Biochemist: The target is a bacterial WYL domain-containing protein: MSTYDTIRDAILKKQHIYATYQGHRREFCPHAIGMKNGKPQALFYQFGGTSSKGPLIVGADENWRCITISGLSDVTSCSGVWYSADNHSTAQRCVGEIDVQIEV

The starting nanobody, numbered sequentially, is: QVQLQESGGGLVQAGGSLRLSCAASGTIGSILVMGWYRQAPGKEREFVATIIDTGFAAYADSVKGRFTISRDNAKNTVYLQMNSLKPEDTAVYYCAVQLADNLSPPYWGQGTQVTVSS

This is the structural model for those sequences.
């Protein structure tokens, strides 16, 4: 499965994504995937791992990550407790043309 | 490793139609994204349309409703049906592919000229 398909499937199953991005190993709840200006992008809530932005506070709005898929490596999925935050951004702003997003 | 062969460009009057094709060949794995970009003289290359292997497609606002992208995964070929063409659609149209491996950069074709006369 491609990285895109792995993330898309994880959104449909409400599963975590574990990946390396910008030198950090990260734990995400993927919320949406699609295309922005023709490029695959995804909206993640980061609940674990590390970030150049310092410690993560679960529930904080600062934990949203809008990521072009090509920047991810070593992508795996697993079950776990779902994490999110107050929705200030629509997936539309991050992914543009939405393929799938989580169901409420 | 990946070679892209574009075809279908040409000269057409405003209001007309063209169909572009781009076939990918070589030693390739799965192709995630296929698409079309264009560059008019004196302008930067701009996104036109892309389609992923499941058939989910995205379009630039300037072409929505007039252009249709499709792909044949068995032939590794992408098509762009361009209807209701306008002089502002005049550009070199480039095929691009992104492999599913997430490690390769995009591959680009040589481009095909589309000229729309008024």
């Amino acid at each position: 499965m491609s990285t895109y398909d792995t993330i898309r499937d994880a959104i449909l199953k409400k599963q975590h994504i574990y990946a390396t991005y910008q030198g950090h190993r990260r734990e995400f709840c993927p919320h949406a995937i699609g295309m922005k200006n023709g490029k695959p992008q995804a909206l993640f809530y980061q609940f674990g791992g590390t970030s150049s932005k310092g410690p993560l506070i679960v529930g904080a709005d600062e934990n949203w990550r809008c990521i072009t898929i090509s920047g991810l490596s070593d992508v795996t999925s697993c079950s776990g407790v779902w994490y999110s935050a107050d929705n200030h951004s629509t997936a539309q702003r991050c992914v543009g043309e939405i393929d799938v997003q989580i169901e409420v | 490793q990946v070679q892209l062969q574009e075809s279908g460009g040409g000269l057409v009057q405003a209001g007309g139609s063209l169909r572009l094709s781009c076939a990918a060949s070589g030693t390739i794995g799965s192709i995630l994204v296929m698409g079309w970009y264009r560059q008019a003289p004196g302008k930067e290359r701009e996104f036109v349309a892309t389609i992923i292997d499941t058939g989910f497609a995205a379009y630039a606002d300037s072409v929505k409703g007039r252009f249709t992208i499709s792909r044949d995964n068995a032939k590794n070929t992408v098509y762009l049906q361009m209807n209701s063409l306008k002089p502002e659609d005049t550009a070199v149209y480039y095929c691009a592919v992104q492999l599913a491996d997430n490690l390769s950069p995009p591959y680009w074709g040589q481009g095909t000229q589309v000229t729309v006369s008024s």

Structural biologist: All structures and binding outcomes here are computed, not measured.

Biochemist: What happens with Phe56Arg/Asn102Leu in the nanobody?

Structural biologist: Phe56, in CDR2, lies against target Met35, Glu97, Ile98 and Asp99. Asn102, in CDR3, touches target Ser70 and hydrogen-bonds to the backbone of Ile69 and Leu72. Predicted affinity falls sharply, and no reliable pose emerges. Leucine's side chain cannot hydrogen-bond, but either change could be responsible.

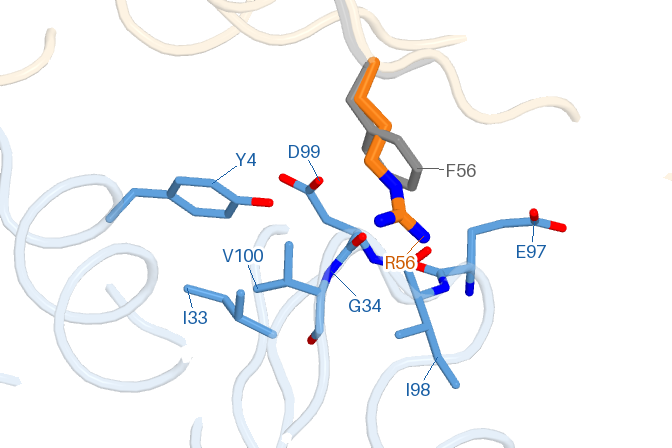
Phe56Arg overlaid on the parent pose near target Glu97 and Asp99, with the old side chain gray, the new orange and target residues blue. These views use one predicted model apiece and draw its polar contacts as dashes; only those that persist from model to model count as bonds in the text.

Biochemist: And Phe56Leu/Ala58Arg?

Structural biologist: Ala58 sits beside Phe56, against target Met35 and Glu97. The pair is predicted to impair binding severely, leaving the placement uncertain. Arginine may be too bulky here, despite the nearby acid.

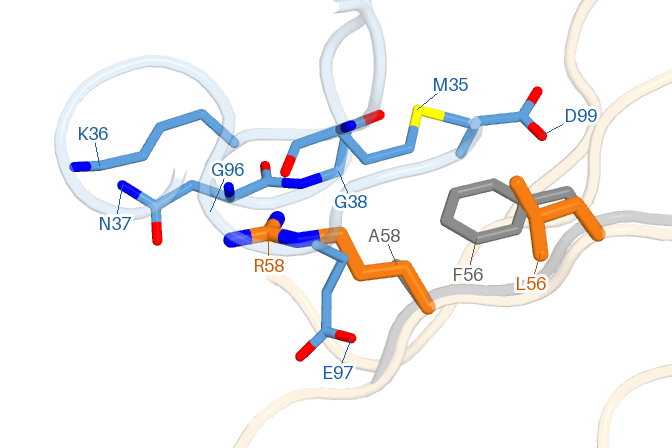
Phe56Leu/Ala58Arg overlaid on the parent pose near target Met35 and Glu97.

Biochemist: What about Phe56Trp/Asn102Ser?

Structural biologist: These replace the same ring and backbone-binding amide as the first design. Predicted affinity falls steeply, with no dependable pose. Tryptophan may be too large, or serine too short.

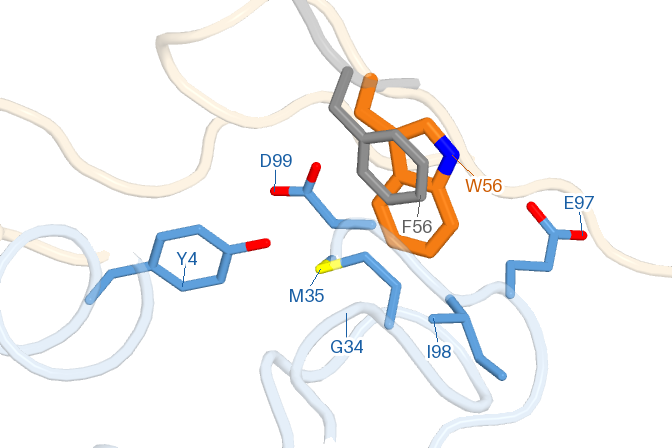
Phe56Trp near target Met35, Glu97 and Asp99.

Biochemist: How does Thr54Asn/Leu103Ile fare?

Structural biologist: Neither Thr54 in CDR2 nor Leu103 in CDR3 touches the target consistently. Predicted affinity is essentially unchanged, so the parent sequence stays. Asn54 hydrogen-bonds to target Asp99, perhaps only replacing bonds to water, while Ile103 makes no lasting contact.

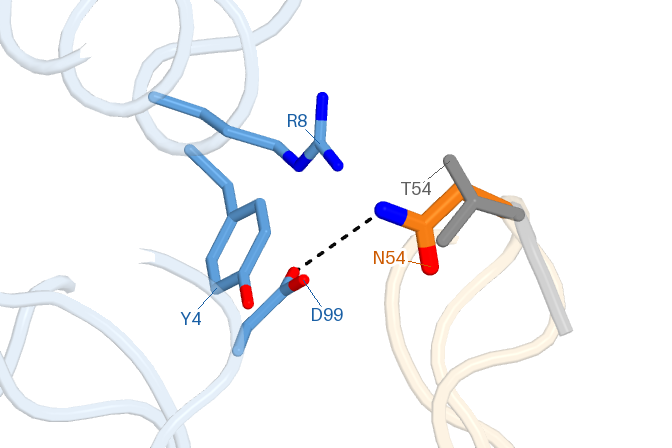
Thr54Asn near target Tyr4, Arg8 and Asp99.

Biochemist: And Ile52Leu/Ala100Leu?

Structural biologist: Ile52, in CDR2, rests against target Tyr4 and Met35; Ala100, in CDR3, grazes target Ser2 and Thr3. This design is predicted to impair binding greatly and has no trustworthy pose. Extra bulk at 100 could crowd the target.

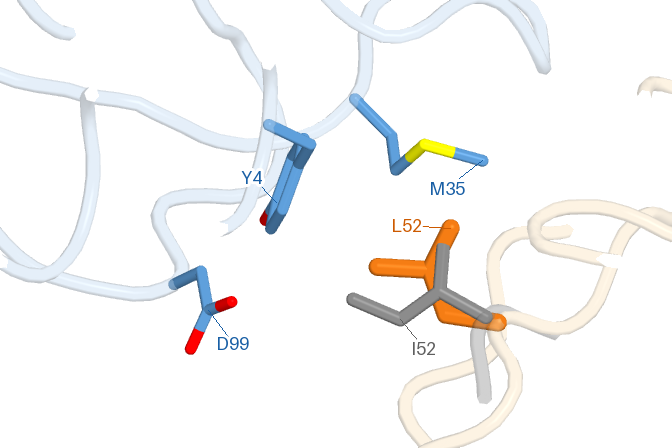
Ile52Leu near target Tyr4 and Met35.

Biochemist: What does Ile52Trp/Phe56His do?

Structural biologist: Both original residues contact target Met35. Predicted affinity falls a long way, without a settled pose. A bulkier residue beside a smaller, more polar ring may spoil their shared hydrophobic fit.

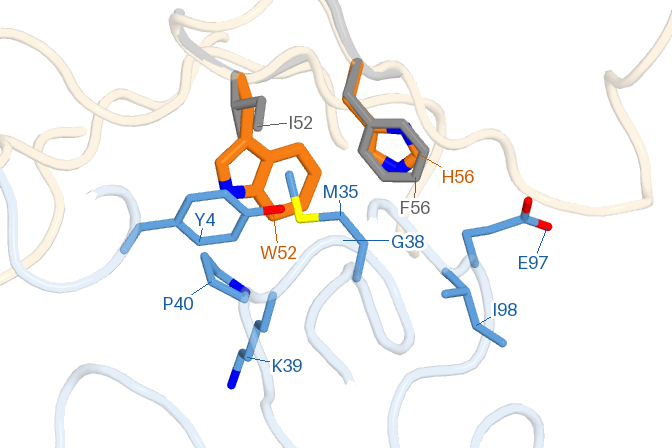
Ile52Trp/Phe56His overlaid on the parent pose near target Tyr4 and Met35.

Biochemist: And Ile52Val/Phe56Leu?

Structural biologist: These shrink the same two side chains around target Met35. Again predicted affinity falls heavily, and the placement is unresolved. Hydrophobic character alone seems insufficient.

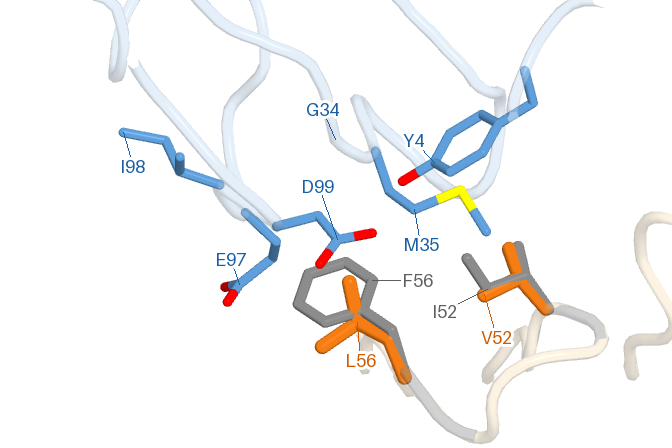
Ile52Val/Phe56Leu overlaid on the parent pose near target Tyr4 and Met35.

Biochemist: What about Thr50Ser/Phe56Leu?

Structural biologist: Thr50, in CDR2, touches target Gly38 and hydrogen-bonds to its backbone; Phe56 covers the patch around target Met35. The changes are predicted to impair binding badly, yielding no reliable pose. Serine keeps a hydroxyl, so suspicion leans toward the lost ring.

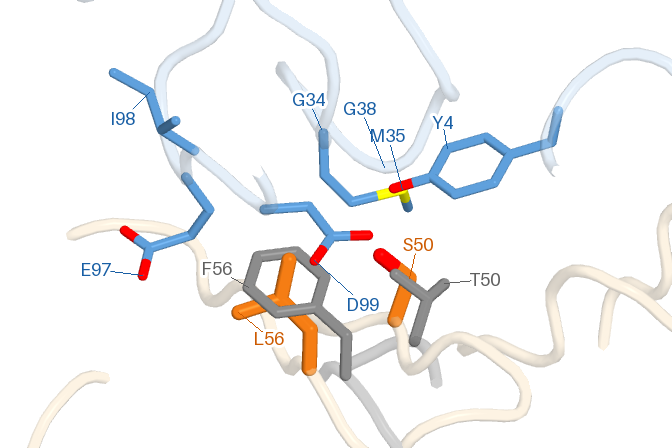
Thr50Ser/Phe56Leu near target Gly38, Met35 and Glu97.

Biochemist: And Thr50Gly/Phe56Lys?

Structural biologist: The hydroxyl at target Gly38 goes, as does the ring beside target Glu97 and Asp99. Predicted affinity falls sharply, with no clear docking. A positive charge near those acids apparently cannot compensate.

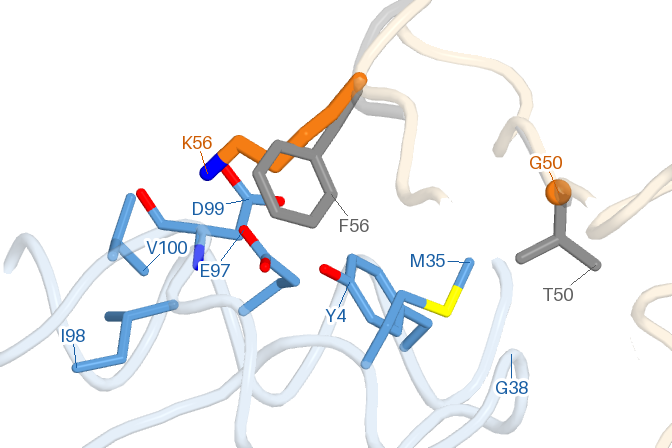
Thr50Gly/Phe56Lys overlaid on the parent pose near target Gly38, Glu97 and Asp99.

Biochemist: How about Thr50Gly/Ile52Leu?

Structural biologist: These alter the contacts with target Gly38, Tyr4 and Met35. Predicted affinity rises, and this becomes the parent sequence. Leu52 keeps both of isoleucine's partners, Gly50 brushes target Met35, and the nanobody's framework Tyr37 gains a hydrogen bond to the backbone of target Asn37.

Biochemist: Each of those changes appeared earlier. What differs now?

Structural biologist: Their partners, Phe56Lys and Ala100Leu, may have caused the earlier losses. Alternatively, glycine may make room for leucine and let the target's loop settle against the framework. Neither change is isolated.

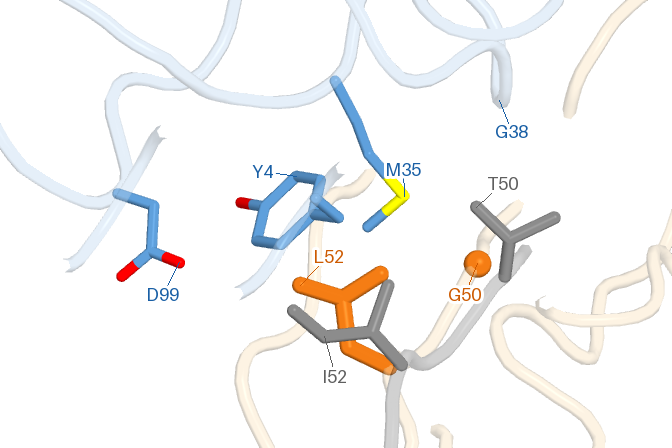
Thr50Gly/Ile52Leu near target Tyr4, Met35 and Gly38.

Biochemist: What does Leu32Ile/Ala58Val do from there?

Structural biologist: Leu32, in CDR1, leans on target Tyr4, and Ala58 on target Met35 and Glu97. The pair is predicted to impair binding greatly. Both replacements keep those partners, but Phe56 loses target Met35, possibly displaced by the branched valine.

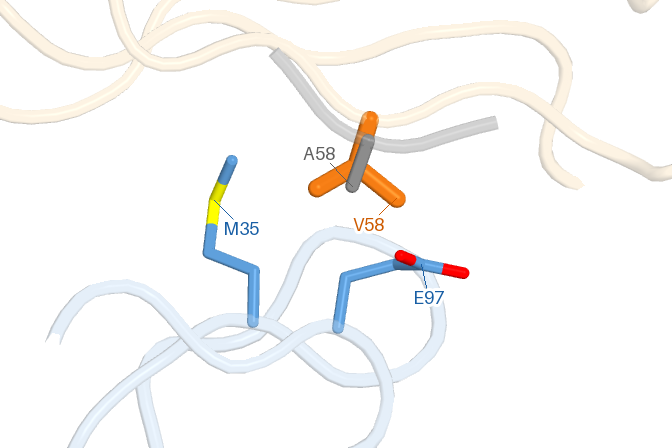
Ala58Val near target Met35 and Glu97.

Biochemist: And Leu32Phe/Ala58Ser?

Structural biologist: The same contacts with target Tyr4, Met35 and Glu97 are involved. Predicted affinity falls steeply. All three persist and Phe32 also reaches target Pro40, yet nanobody Tyr37 and Asn102 lose their backbone hydrogen bonds to target Asn37 and Leu72, respectively. The added bulk may shift the whole nanobody.

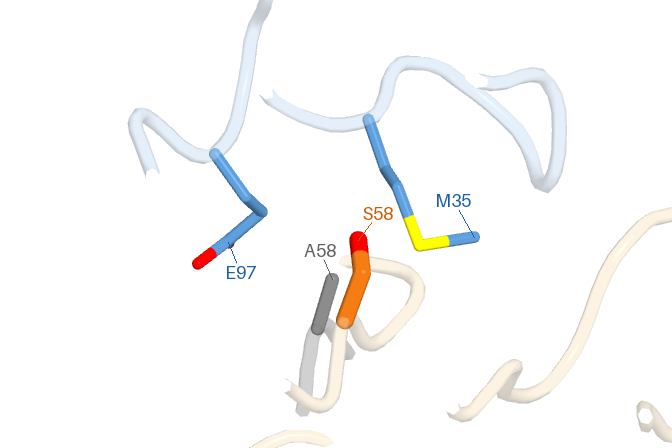
Ala58Ser near target Met35 and Glu97.

Biochemist: What about Leu52Asn/Phe56Leu?

Structural biologist: Leu52 contacts target Tyr4 and shares Met35 with Phe56. This design is predicted to impair binding severely and gives no dependable pose. A polar amide and a missing ring probably leave that greasy surface poorly covered.

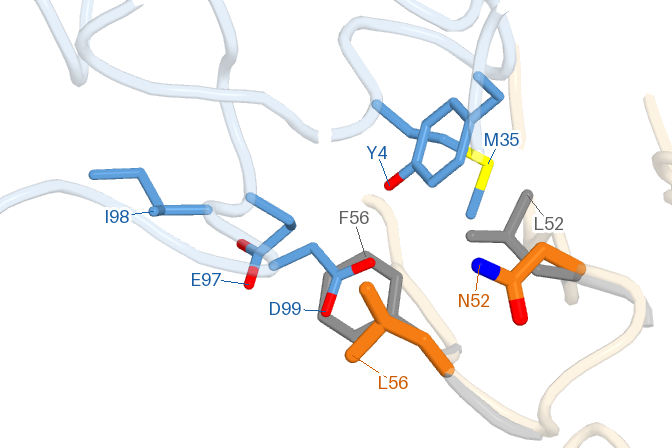
Leu52Asn/Phe56Leu overlaid on the parent pose near target Tyr4 and Met35.

Biochemist: And Phe56Tyr/Ala100Tyr?

Structural biologist: Phe56 meets target Met35 and the strand from Glu97 to Asp99, while Ala100 just reaches target Ser2. Predicted affinity falls far, and the placement is uncertain. Either the added hydroxyl at 56 or the large ring at 100 might not fit.

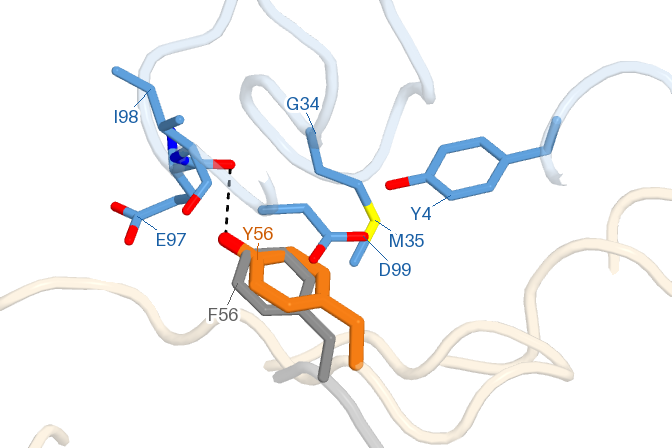
Phe56Tyr near target Met35, Glu97 and Asp99.

Biochemist: How does Leu32Val/Asn102Tyr fare?

Structural biologist: Leu32 contacts target Tyr4; Asn102 now hydrogen-bonds to target Thr3 as well as the Ile69 and Leu72 backbone. Predicted affinity falls, though less drastically. Val32 only grazes target Ser2, and Tyr102 lies against target Pro40, Ile69 and Ser70 without those bonds. Nanobody Tyr37 loses its bond too. The new packing seems not to repay these losses.

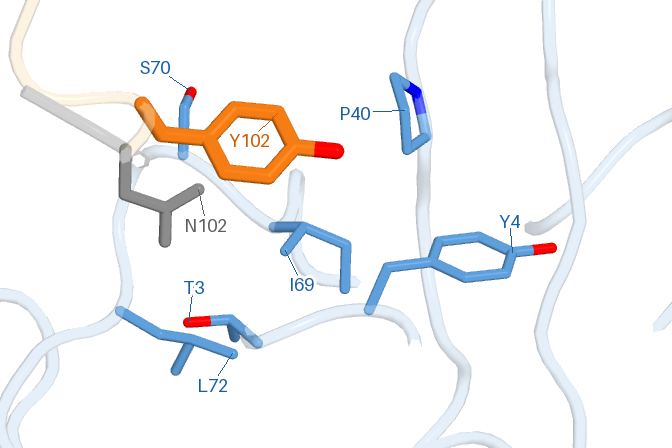
Asn102Tyr near target Pro40, Ile69 and Ser70.

Biochemist: What about Thr54Asn/Leu103Ile on the current parent sequence?

Structural biologist: Thr54 and Leu103 still have no consistent target partner. This time the pair is predicted to improve binding, and it is carried forward. Asn54 lightly touches target Tyr4, Arg8 and Asp99, while Ile103 still makes no lasting contact. Such faint contacts do not explain the gain, but the effect appears to depend on the surrounding sequence.

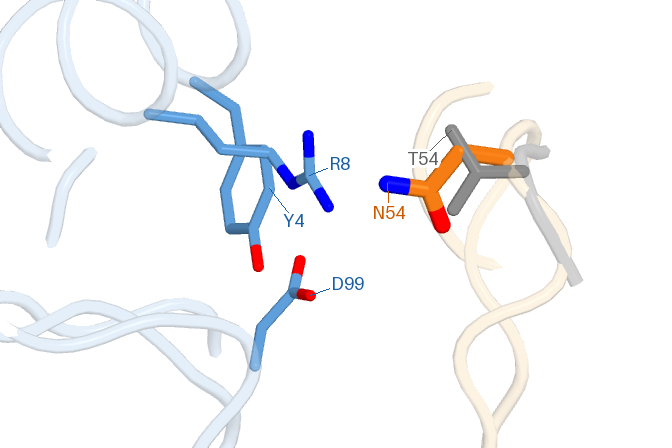
Thr54Asn near target Tyr4, Arg8 and Asp99.

Biochemist: And Phe56Asn/Asn102Leu?

Structural biologist: These remove the ring at target Met35 and the amide bonded to target Thr3, Ile69 and Leu72. Predicted affinity falls sharply, with no reliable pose. Each site probably receives the wrong chemistry: polar for packing, nonpolar for hydrogen bonding.

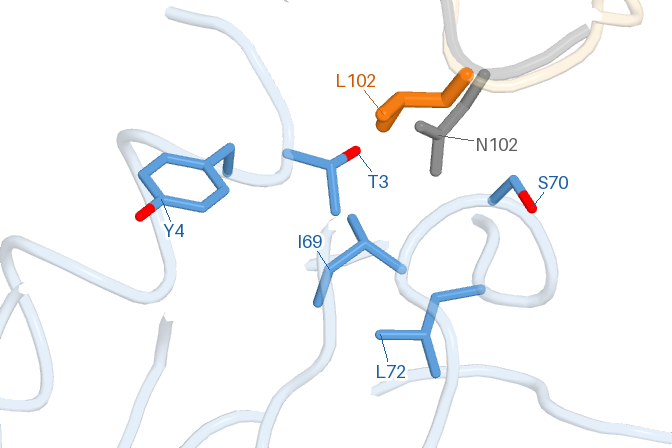
Asn102Leu overlaid on the parent pose near target Thr3, Ile69 and Leu72.

Biochemist: What does Gly50Ile/Asn102Asp do?

Structural biologist: Gly50 skims target Met35, and Asn102 makes the bonds just described. The pair is predicted to impair binding heavily, leaving the docking unresolved. Isoleucine may refill useful space, and aspartate, though shaped like asparagine, cannot donate hydrogen bonds to backbone carbonyls.

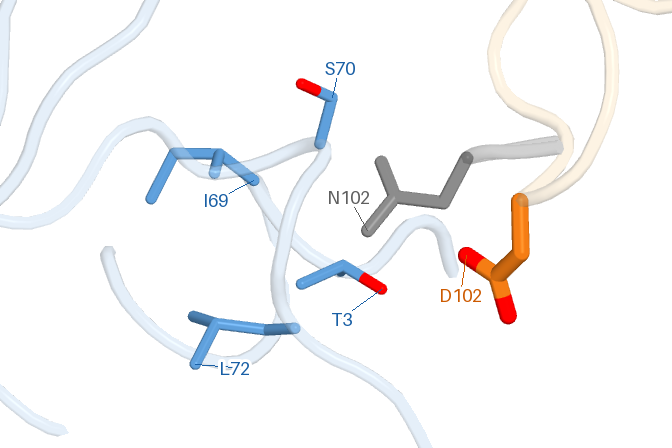
Asn102Asp overlaid on the parent pose near target Thr3, Ile69 and Leu72.

Biochemist: And Leu99Phe/Pro106Ile?

Structural biologist: Neither CDR3 residue has a regular target contact. Predicted affinity holds about level, and the parent sequence stays. Ile106 brushes target Lys39 and Phe99 finds no steady partner, so both seem peripheral.

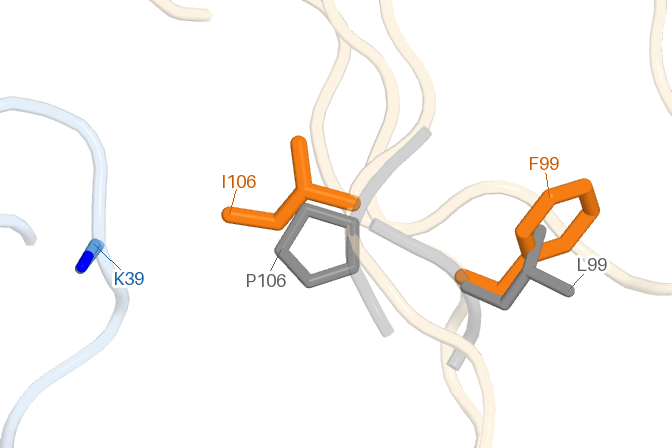
Leu99Phe/Pro106Ile with target Lys39.

Biochemist: Which design is best overall?

Structural biologist: The one carrying Thr50Gly/Ile52Leu/Thr54Asn/Leu103Ile. Its predicted affinity is far above the starting nanobody's, although the modelled interface is only moderately certain. Its sequence is: QVQLQESGGGLVQAGGSLRLSCAASGTIGSILVMGWYRQAPGKEREFVAGILDNGFAAYADSVKGRFTISRDNAKNTVYLQMNSLKPEDTAVYYCAVQLADNISPPYWGQGTQVTVSS

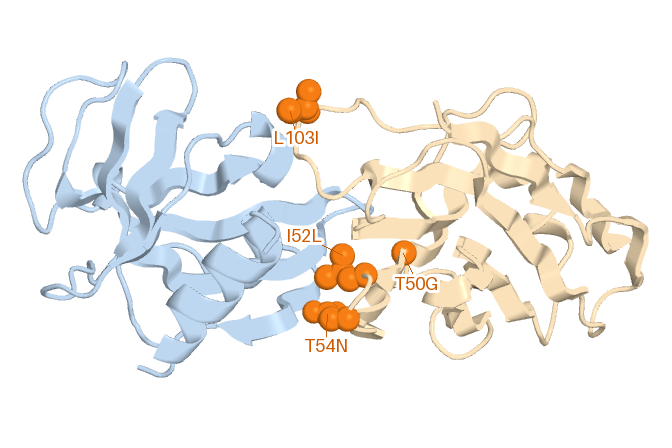
The final complex, target pale blue and nanobody pale orange, with changed side chains as orange spheres.

Biochemist: So what does this target want from a binder?

Structural biologist: The predictions favor a closely fitted hydrophobic surface over target Tyr4, Met35 and the Glu97 to Asp99 strand, supplied by nanobody Leu32, Leu52, Phe56 and a small Ala58. They also favor an amide at 102 that bonds to target Thr3 and the backbone of Ile69 and Leu72.

Glycine at 50 suits leucine at 52, and on that background Asn54 with Ile103 is favored. The nanobody's framework contributes too: Tyr37 and Phe47 meet the target's loop at Asn37, and Lys64 forms a salt bridge with target Glu97.

The predictions argue against replacing Phe56 or Asn102, reshaping Leu32, or enlarging Ala58 or Ala100. Positive charges at 56 or 58 bring no predicted benefit, despite the target's nearby acids. Because every change came with a partner, these preferences for individual positions remain inferences.